The starting design was an antibody Fv modelled against a Pseudomonas phage tail protein, with all three heavy-chain CDRs and the light chain's first and third in contact. These binding effects are computational estimates, as are the structures, and would need testing at the bench.

Target: METFNGKPLPSELRRLARKSIGDCASVMVLAAEALENGTAPEFKGRPLVGALQSLSTRNMGDAKAAMQVAAGSLSGELKVPSAKAQ

Starting design: VH: QVQLVQSGAEVKKPGASVKVSCRASGYADTKLPVSWVRQAPGQGLEWMGWILPVAAFADYSQKLQGRVTMTTDTSTNTVYMELRTLQSDDTAVYYCARYEDNPNRYDDGGGFAVWGQGTTVTVSS VL: DVVMTQSPLSLPVTLGQPASISCRSSQSLEKAEGVNYLNWFQQGPGQSPRRLIYKASNRSSGVPDRFSGSGSGTDFTLKISRVEAEDVGVYYCMQDLQLPVTFGGGTKVEIK

Numbering is sequential along each chain; H: and L: mark the heavy and light chains, and unprefixed residues are the target's. CDR-H2 lay against helical residues R14, R18 and V29. In CDR-H3, H:Y106 nestled among F43, A51, S54 and L55, while H:D107 and H:D108 formed salt bridges with K44 and R58. The light chain met the loops at K19–I21 and N59–M60.

The thing to know about the first variant, H:D107R/L:K31N, is that it greatly weakened predicted binding. No reliable pose emerged. H:D107 had hydrogen-bonded to D23 and paired with K44, which an arginine might repel. L:K31 had hydrogen-bonded to N59, perhaps beyond the reach of asparagine.

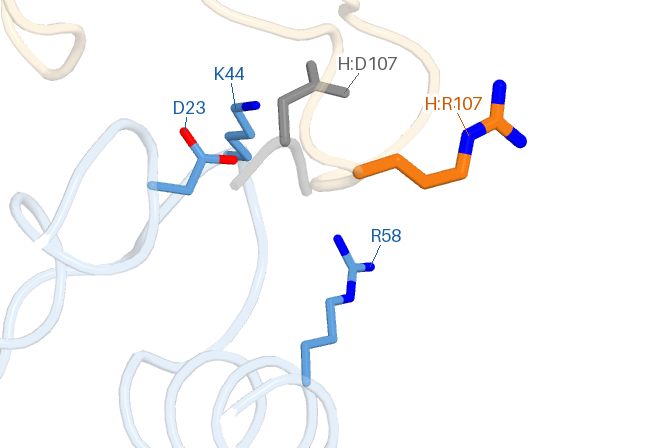
H:D107R overlaid on the earlier pose near D23, K44 and R58, with the old side chain gray, the new one orange and target residues blue. Here and below, any dashes link polar atoms that lie close in one sampled model; a bond that most other predictions lack is treated as absent in the text.

In the screen, H:Y106N/H:G109F was predicted to weaken binding sharply. Its placement was uncertain, but asparagine could hardly fill the tyrosine's space between F43 and L55. Phenylalanine also added bulk where H:G109 had just grazed I21 and G22.

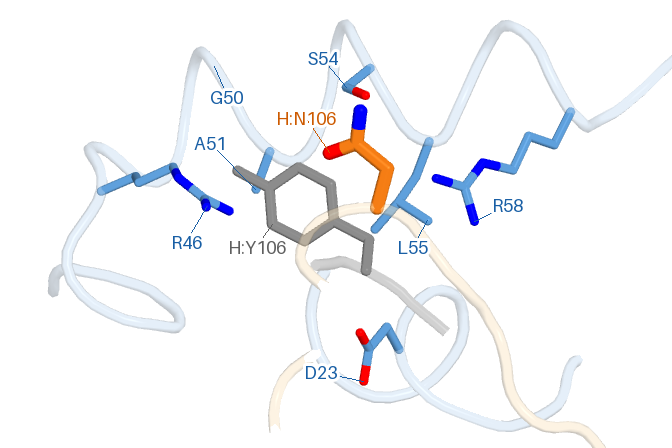
H:Y106N overlaid on the earlier pose near A51, S54 and L55.

H:Y106A/H:D108Y seemed highly unfavorable to modelled binding. It also lacked a dependable pose, and it gave up both the nestled ring and the acid paired with R58. Removal of H:Y106 was common to this variant and the last, suggesting that the ring mattered, though it was never changed alone.

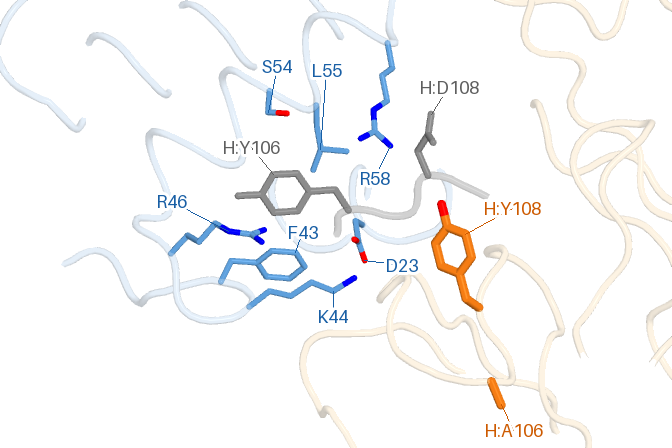
H:Y106A/H:D108Y overlaid on the earlier pose near F43, L55 and R58.

H:K31Y/L:K31Q weakened the predicted interaction. H:K31 had rested against L30 and F43, with a backbone hydrogen bond to S26, while L:K31 had engaged N59. Without a trustworthy pose, I could not tell which replacement cost more.

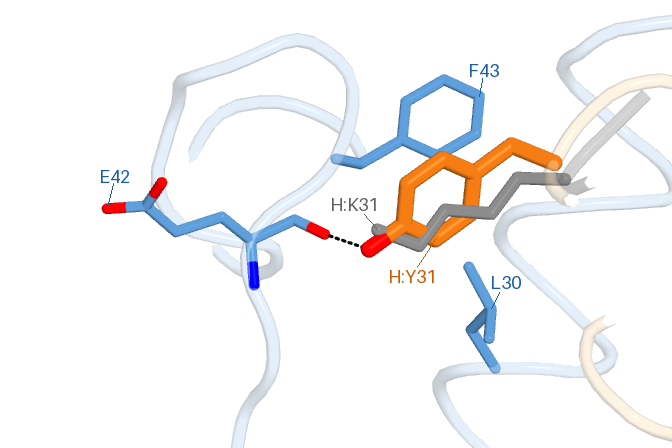
H:K31Y beside L30, E42 and F43.

H:N104Q/L:K31E was predicted to bind far more weakly. H:N104 had only brushed R46, so I suspected the charge reversal beside N59, although the model settled on no clear arrangement to confirm it.

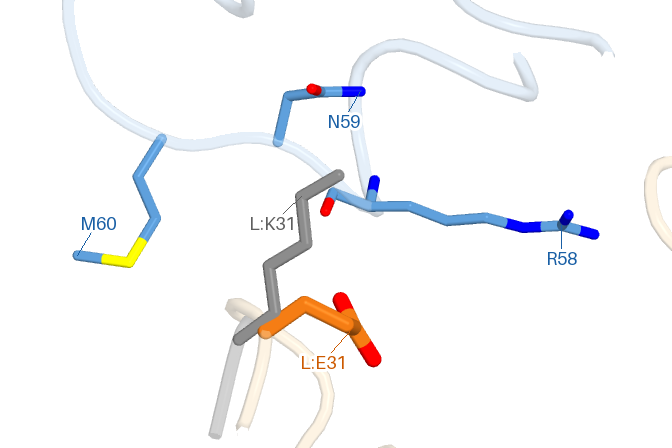
L:K31E beside R58, N59 and M60.

H:A58M/L:K31S appeared unfavorable to computed binding. The complex was again poorly defined. H:A58 had bonded to R18 through its backbone, which methionine could in principle still do, whereas serine probably lacked the lysine's reach toward N59.

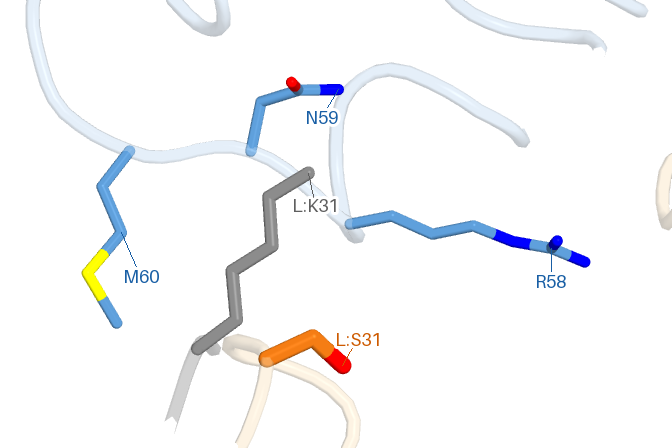
L:K31S beside R58, N59 and M60.

H:L32I/H:D108S left the predicted interaction about where it was. Isoleucine skimmed D23, S26 and K44 just as leucine had. Serine gave up the R58 salt bridge and made no lasting contact, so that ion pair looked dispensable.

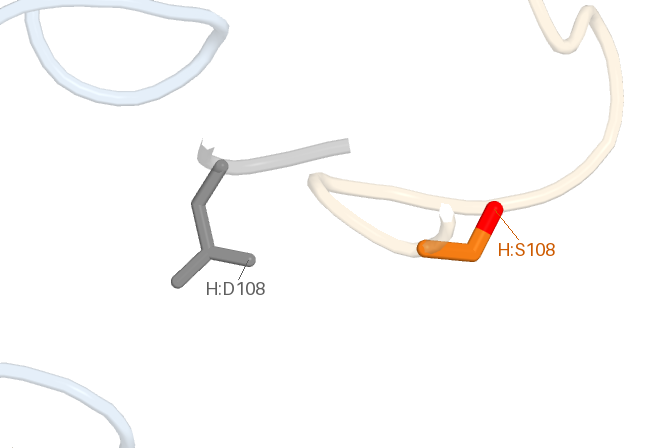
H:D108S, with the old binder overlaid on the new pose and no target residue near enough to draw.

H:D59V/H:D108T was predicted to strengthen binding greatly, and became the baseline. H:V59 stayed against R18 without the former salt bridge, and H:T108 let go of R58. H:W50 gained a hydrogen bond to the S20 backbone and H:Y106 reached R46, while H:D107 lost its K44 bridge. Burying a charge costs water interactions that a salt bridge may not repay, so neutral side chains may have been cheaper here, but neither mutation was isolated.

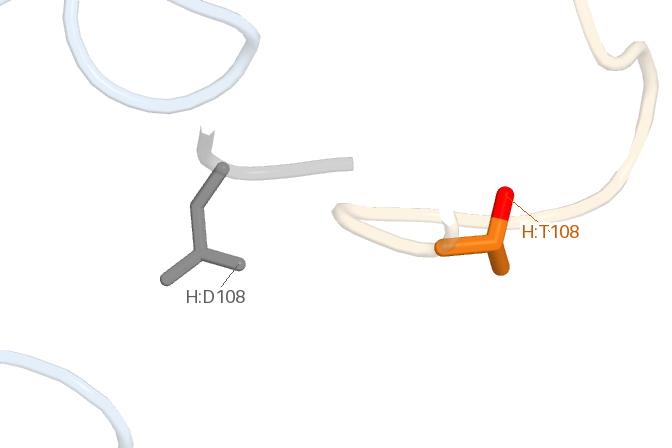
H:D108T, with the old binder overlaid on the new pose and no target residue near enough to draw.

H:Y99R/L:A32Y seemed inconsequential for predicted binding. H:R99 traded the tyrosine's contact with G22 for a salt bridge to D23, but sat close to the like charge of K44. L:Y32 spread from R58 across N59 and M60, while L:K31 lost its hydrogen bond to N59. The gains and losses may have cancelled.

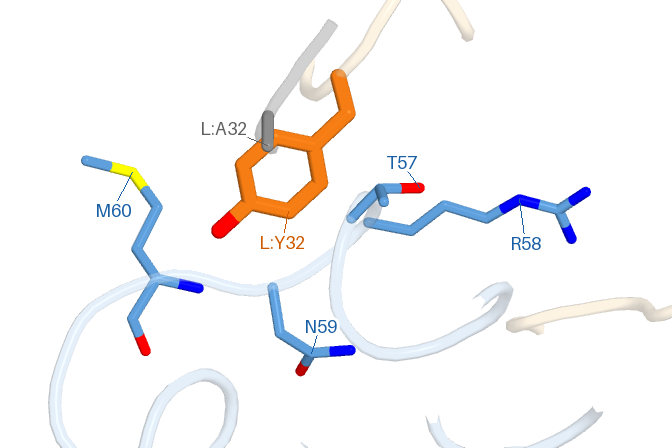
L:A32Y beside T57, R58, N59 and M60.

H:L52S/H:F57Y weakened the modelled interaction severely. H:S52 hydrogen-bonded to S26 but left V29. H:Y57 bonded to the R18 backbone but no longer lay along the R14 and R18 side chains, and H:K31 lost its hold on S26 and L30. The new polar bonds were apparently poor compensation for nonpolar contact on this helical face.

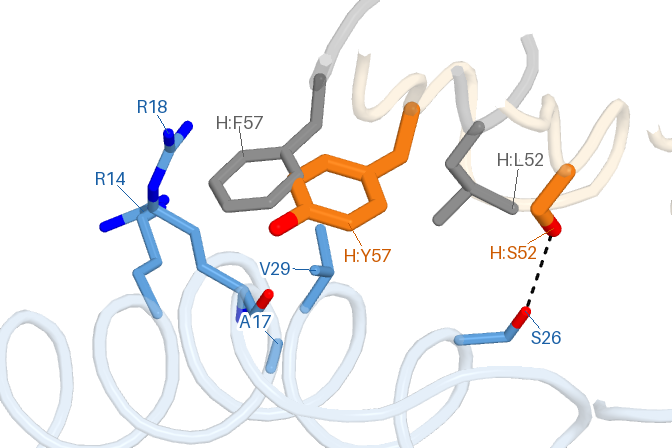
H:L52S/H:F57Y among R14, A17, R18, S26 and V29.

L:K31R/L:E33P was predicted to leave binding essentially unchanged. Arginine kept the N59 hydrogen bond and also leaned on R58, while proline gave up only the glutamate's faint contact with T57 and R58. Unlike the earlier replacements of L:K31, this one preserved a long, basic side chain, which may explain the tolerance.

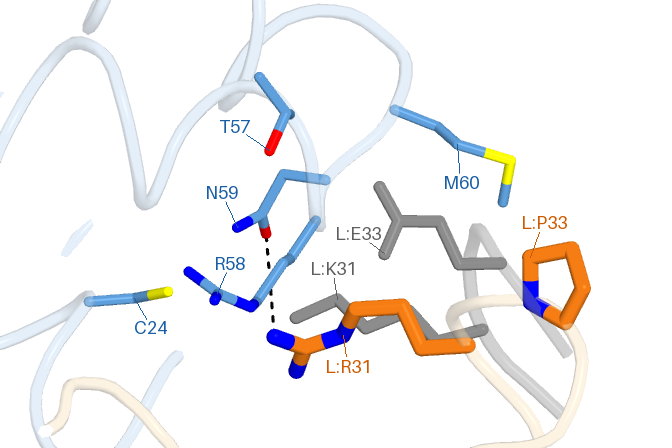
L:K31R/L:E33P beside T57, R58 and N59.

H:L32N/H:P33F looked unfavorable to predicted binding. H:N32 lost the contact leucine had made with F43 in this baseline. H:F33 met A25 and S26 instead of G22, and H:W50 lost both A25 and its bond to S20, as though the new ring had crowded it out.

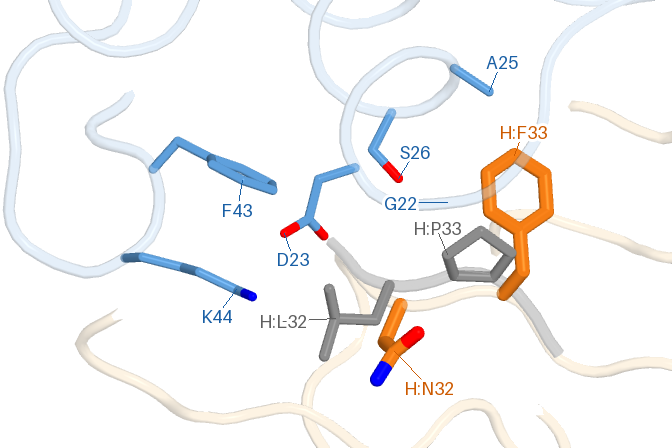
H:L32N/H:P33F near G22, A25, S26 and F43.

H:L52F/L:L99G made the computed interaction much weaker. Despite its size, H:F52 hardly reached S26 and V29, suggesting a poorer fit than leucine. L:G99 gained a backbone hydrogen bond with K19 but surrendered the side-chain contact along K19, S20 and I21.

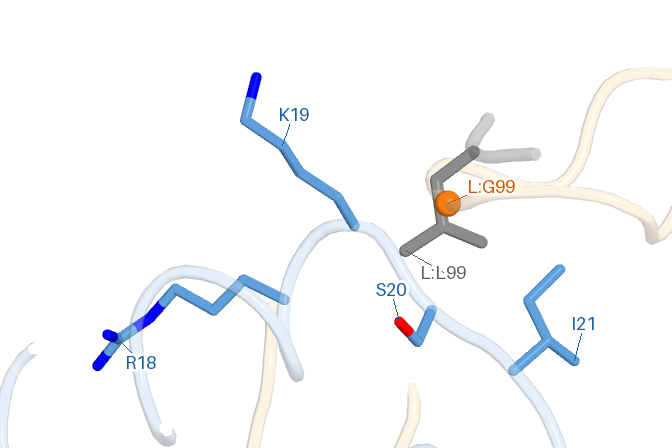
L:L99G beside R18, K19, S20 and I21.

L:A32I/L:L99A was predicted to strengthen binding, and was carried forward. L:I32 kept R58 and added M60, a natural partner for a branched hydrophobic side chain. L:A99 made the same backbone bond as glycine had and stayed against K19. Shortening L:L99 was therefore compatible with a gain, though not necessarily its cause.

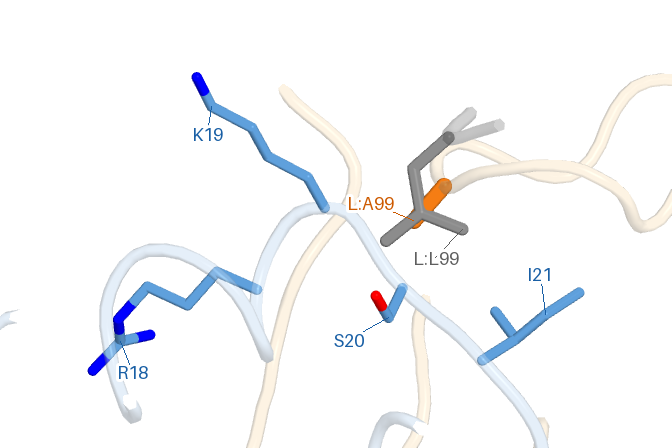
L:L99A beside R18, K19, S20 and I21.

H:D107K/L:D96L appeared strongly unfavorable to modelled binding. H:K107 kept a backbone hydrogen bond to D23 but lost the aspartate's contact with L55, and the H:W50 bond to S20 disappeared. L:L96 simply took over the contact with I21. As with the earlier arginine, a positive charge near K44 and R58 was a plausible culprit.

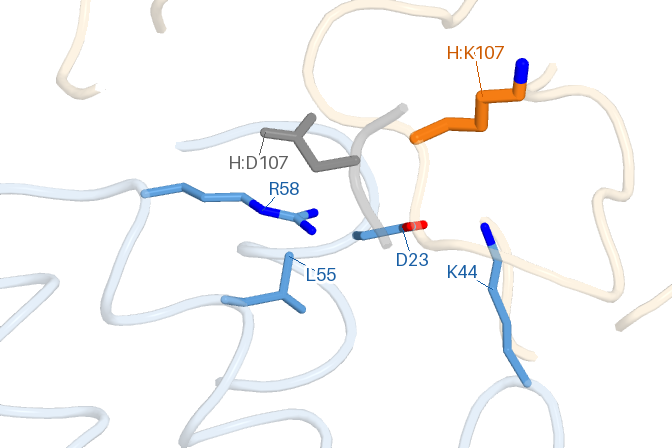
H:D107K near D23, K44, L55 and R58.

H:P33Q/L:A99Y weakened the predicted interaction. H:Q33 added hydrogen bonds to S26 and the G22 backbone, but L:Y99 touched K19 without alanine's backbone bond. H:W50 also lost its bond to S20, as it had when H:P33 was last enlarged, hinting that proline left it room.

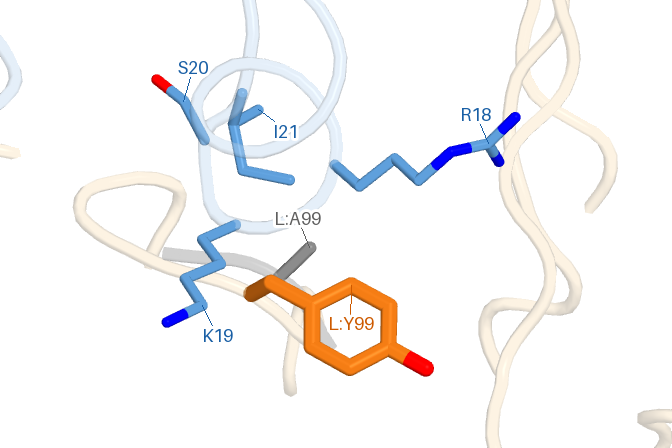
L:A99Y beside R18, K19, S20 and I21.

H:F57L/L:L97F was predicted to weaken binding substantially. H:L57 only grazed R18, where the ring had covered R14, R18 and V29, and L:F97 lost even a marginal contact with I21. H:D107 regained its K44 bridge, which evidently did not compensate. I inferred that the helical face needed the broad, flat phenylalanine.

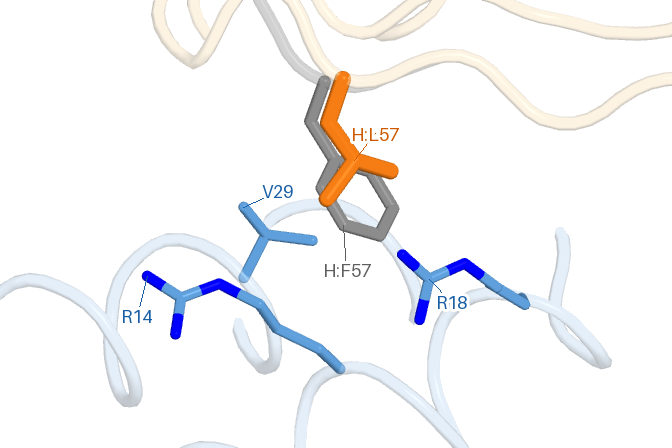
H:F57L beside R14, R18 and V29.

H:Y99E/L:A99L seemed favorable to predicted binding, and became the baseline. H:E99 left I21 and G22 and formed a salt bridge with K44, despite the nearby acid D23. The restored L:L99 exchanged the backbone bond for contact along K19, S20 and I21, and H:D107 regained a main-chain bond with D23. Either mutation could have supplied the gain.

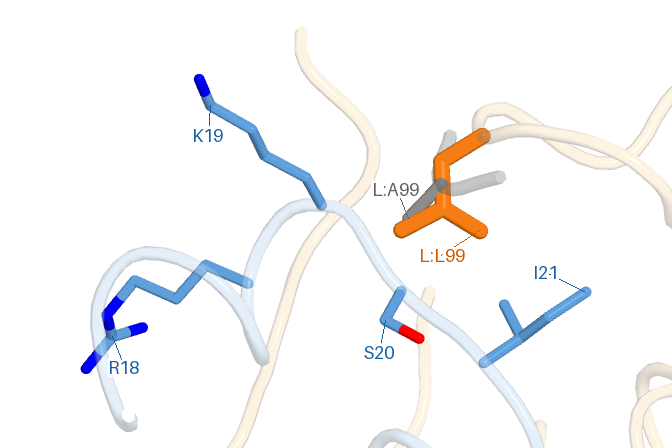
L:A99L beside R18, K19, S20 and I21.

That variant was the best overall, with a confidently modelled interface and far stronger predicted binding than the start. It carried H:D59V/H:Y99E/H:D108T/L:A32I, with L:L99 back to its original identity.

Final design: VH: QVQLVQSGAEVKKPGASVKVSCRASGYADTKLPVSWVRQAPGQGLEWMGWILPVAAFAVYSQKLQGRVTMTTDTSTNTVYMELRTLQSDDTAVYYCAREEDNPNRYDTGGGFAVWGQGTTVTVSS VL: DVVMTQSPLSLPVTLGQPASISCRSSQSLEKIEGVNYLNWFQQGPGQSPRRLIYKASNRSSGVPDRFSGSGSGTDFTLKISRVEAEDVGVYYCMQDLQLPVTFGGGTKVEIK

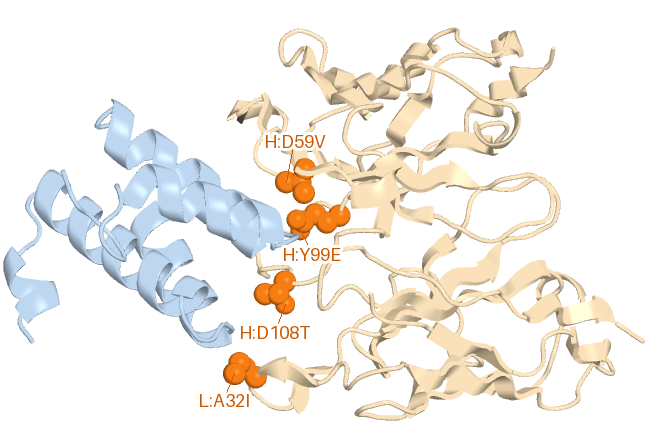
The final complex, with the target pale blue, the binder pale orange and side chains that differ from the start as orange spheres.

Since mutations always came in pairs, the preferences at single positions remain inferences. The predictions favored well-fitted nonpolar and aromatic contacts: H:F57 across R14, R18 and V29, H:L52 against S26 and V29, and H:Y106 among F43, A51 and L55. They also favored compact H:P33 beside G22, leaving H:W50 to reach S20, and aliphatic side chains at L:I32 by M60 and L:L99 along K19–I21, where alanine was also tolerated.

Charge had to be placed selectively. The best model had an acid, H:E99, facing K44, kept H:D107 bonded to D23, and offered N59 a long basic residue, L:K31, for which arginine could stand in. Against R18 and R58, small neutral H:V59 and H:T108 together did better than the original acids. The predictions argued against a positive charge in place of H:D107, shrinking H:F57 or H:Y106, enlarging H:P33 or H:L52, and trading snug nonpolar contact for extra hydrogen bonds.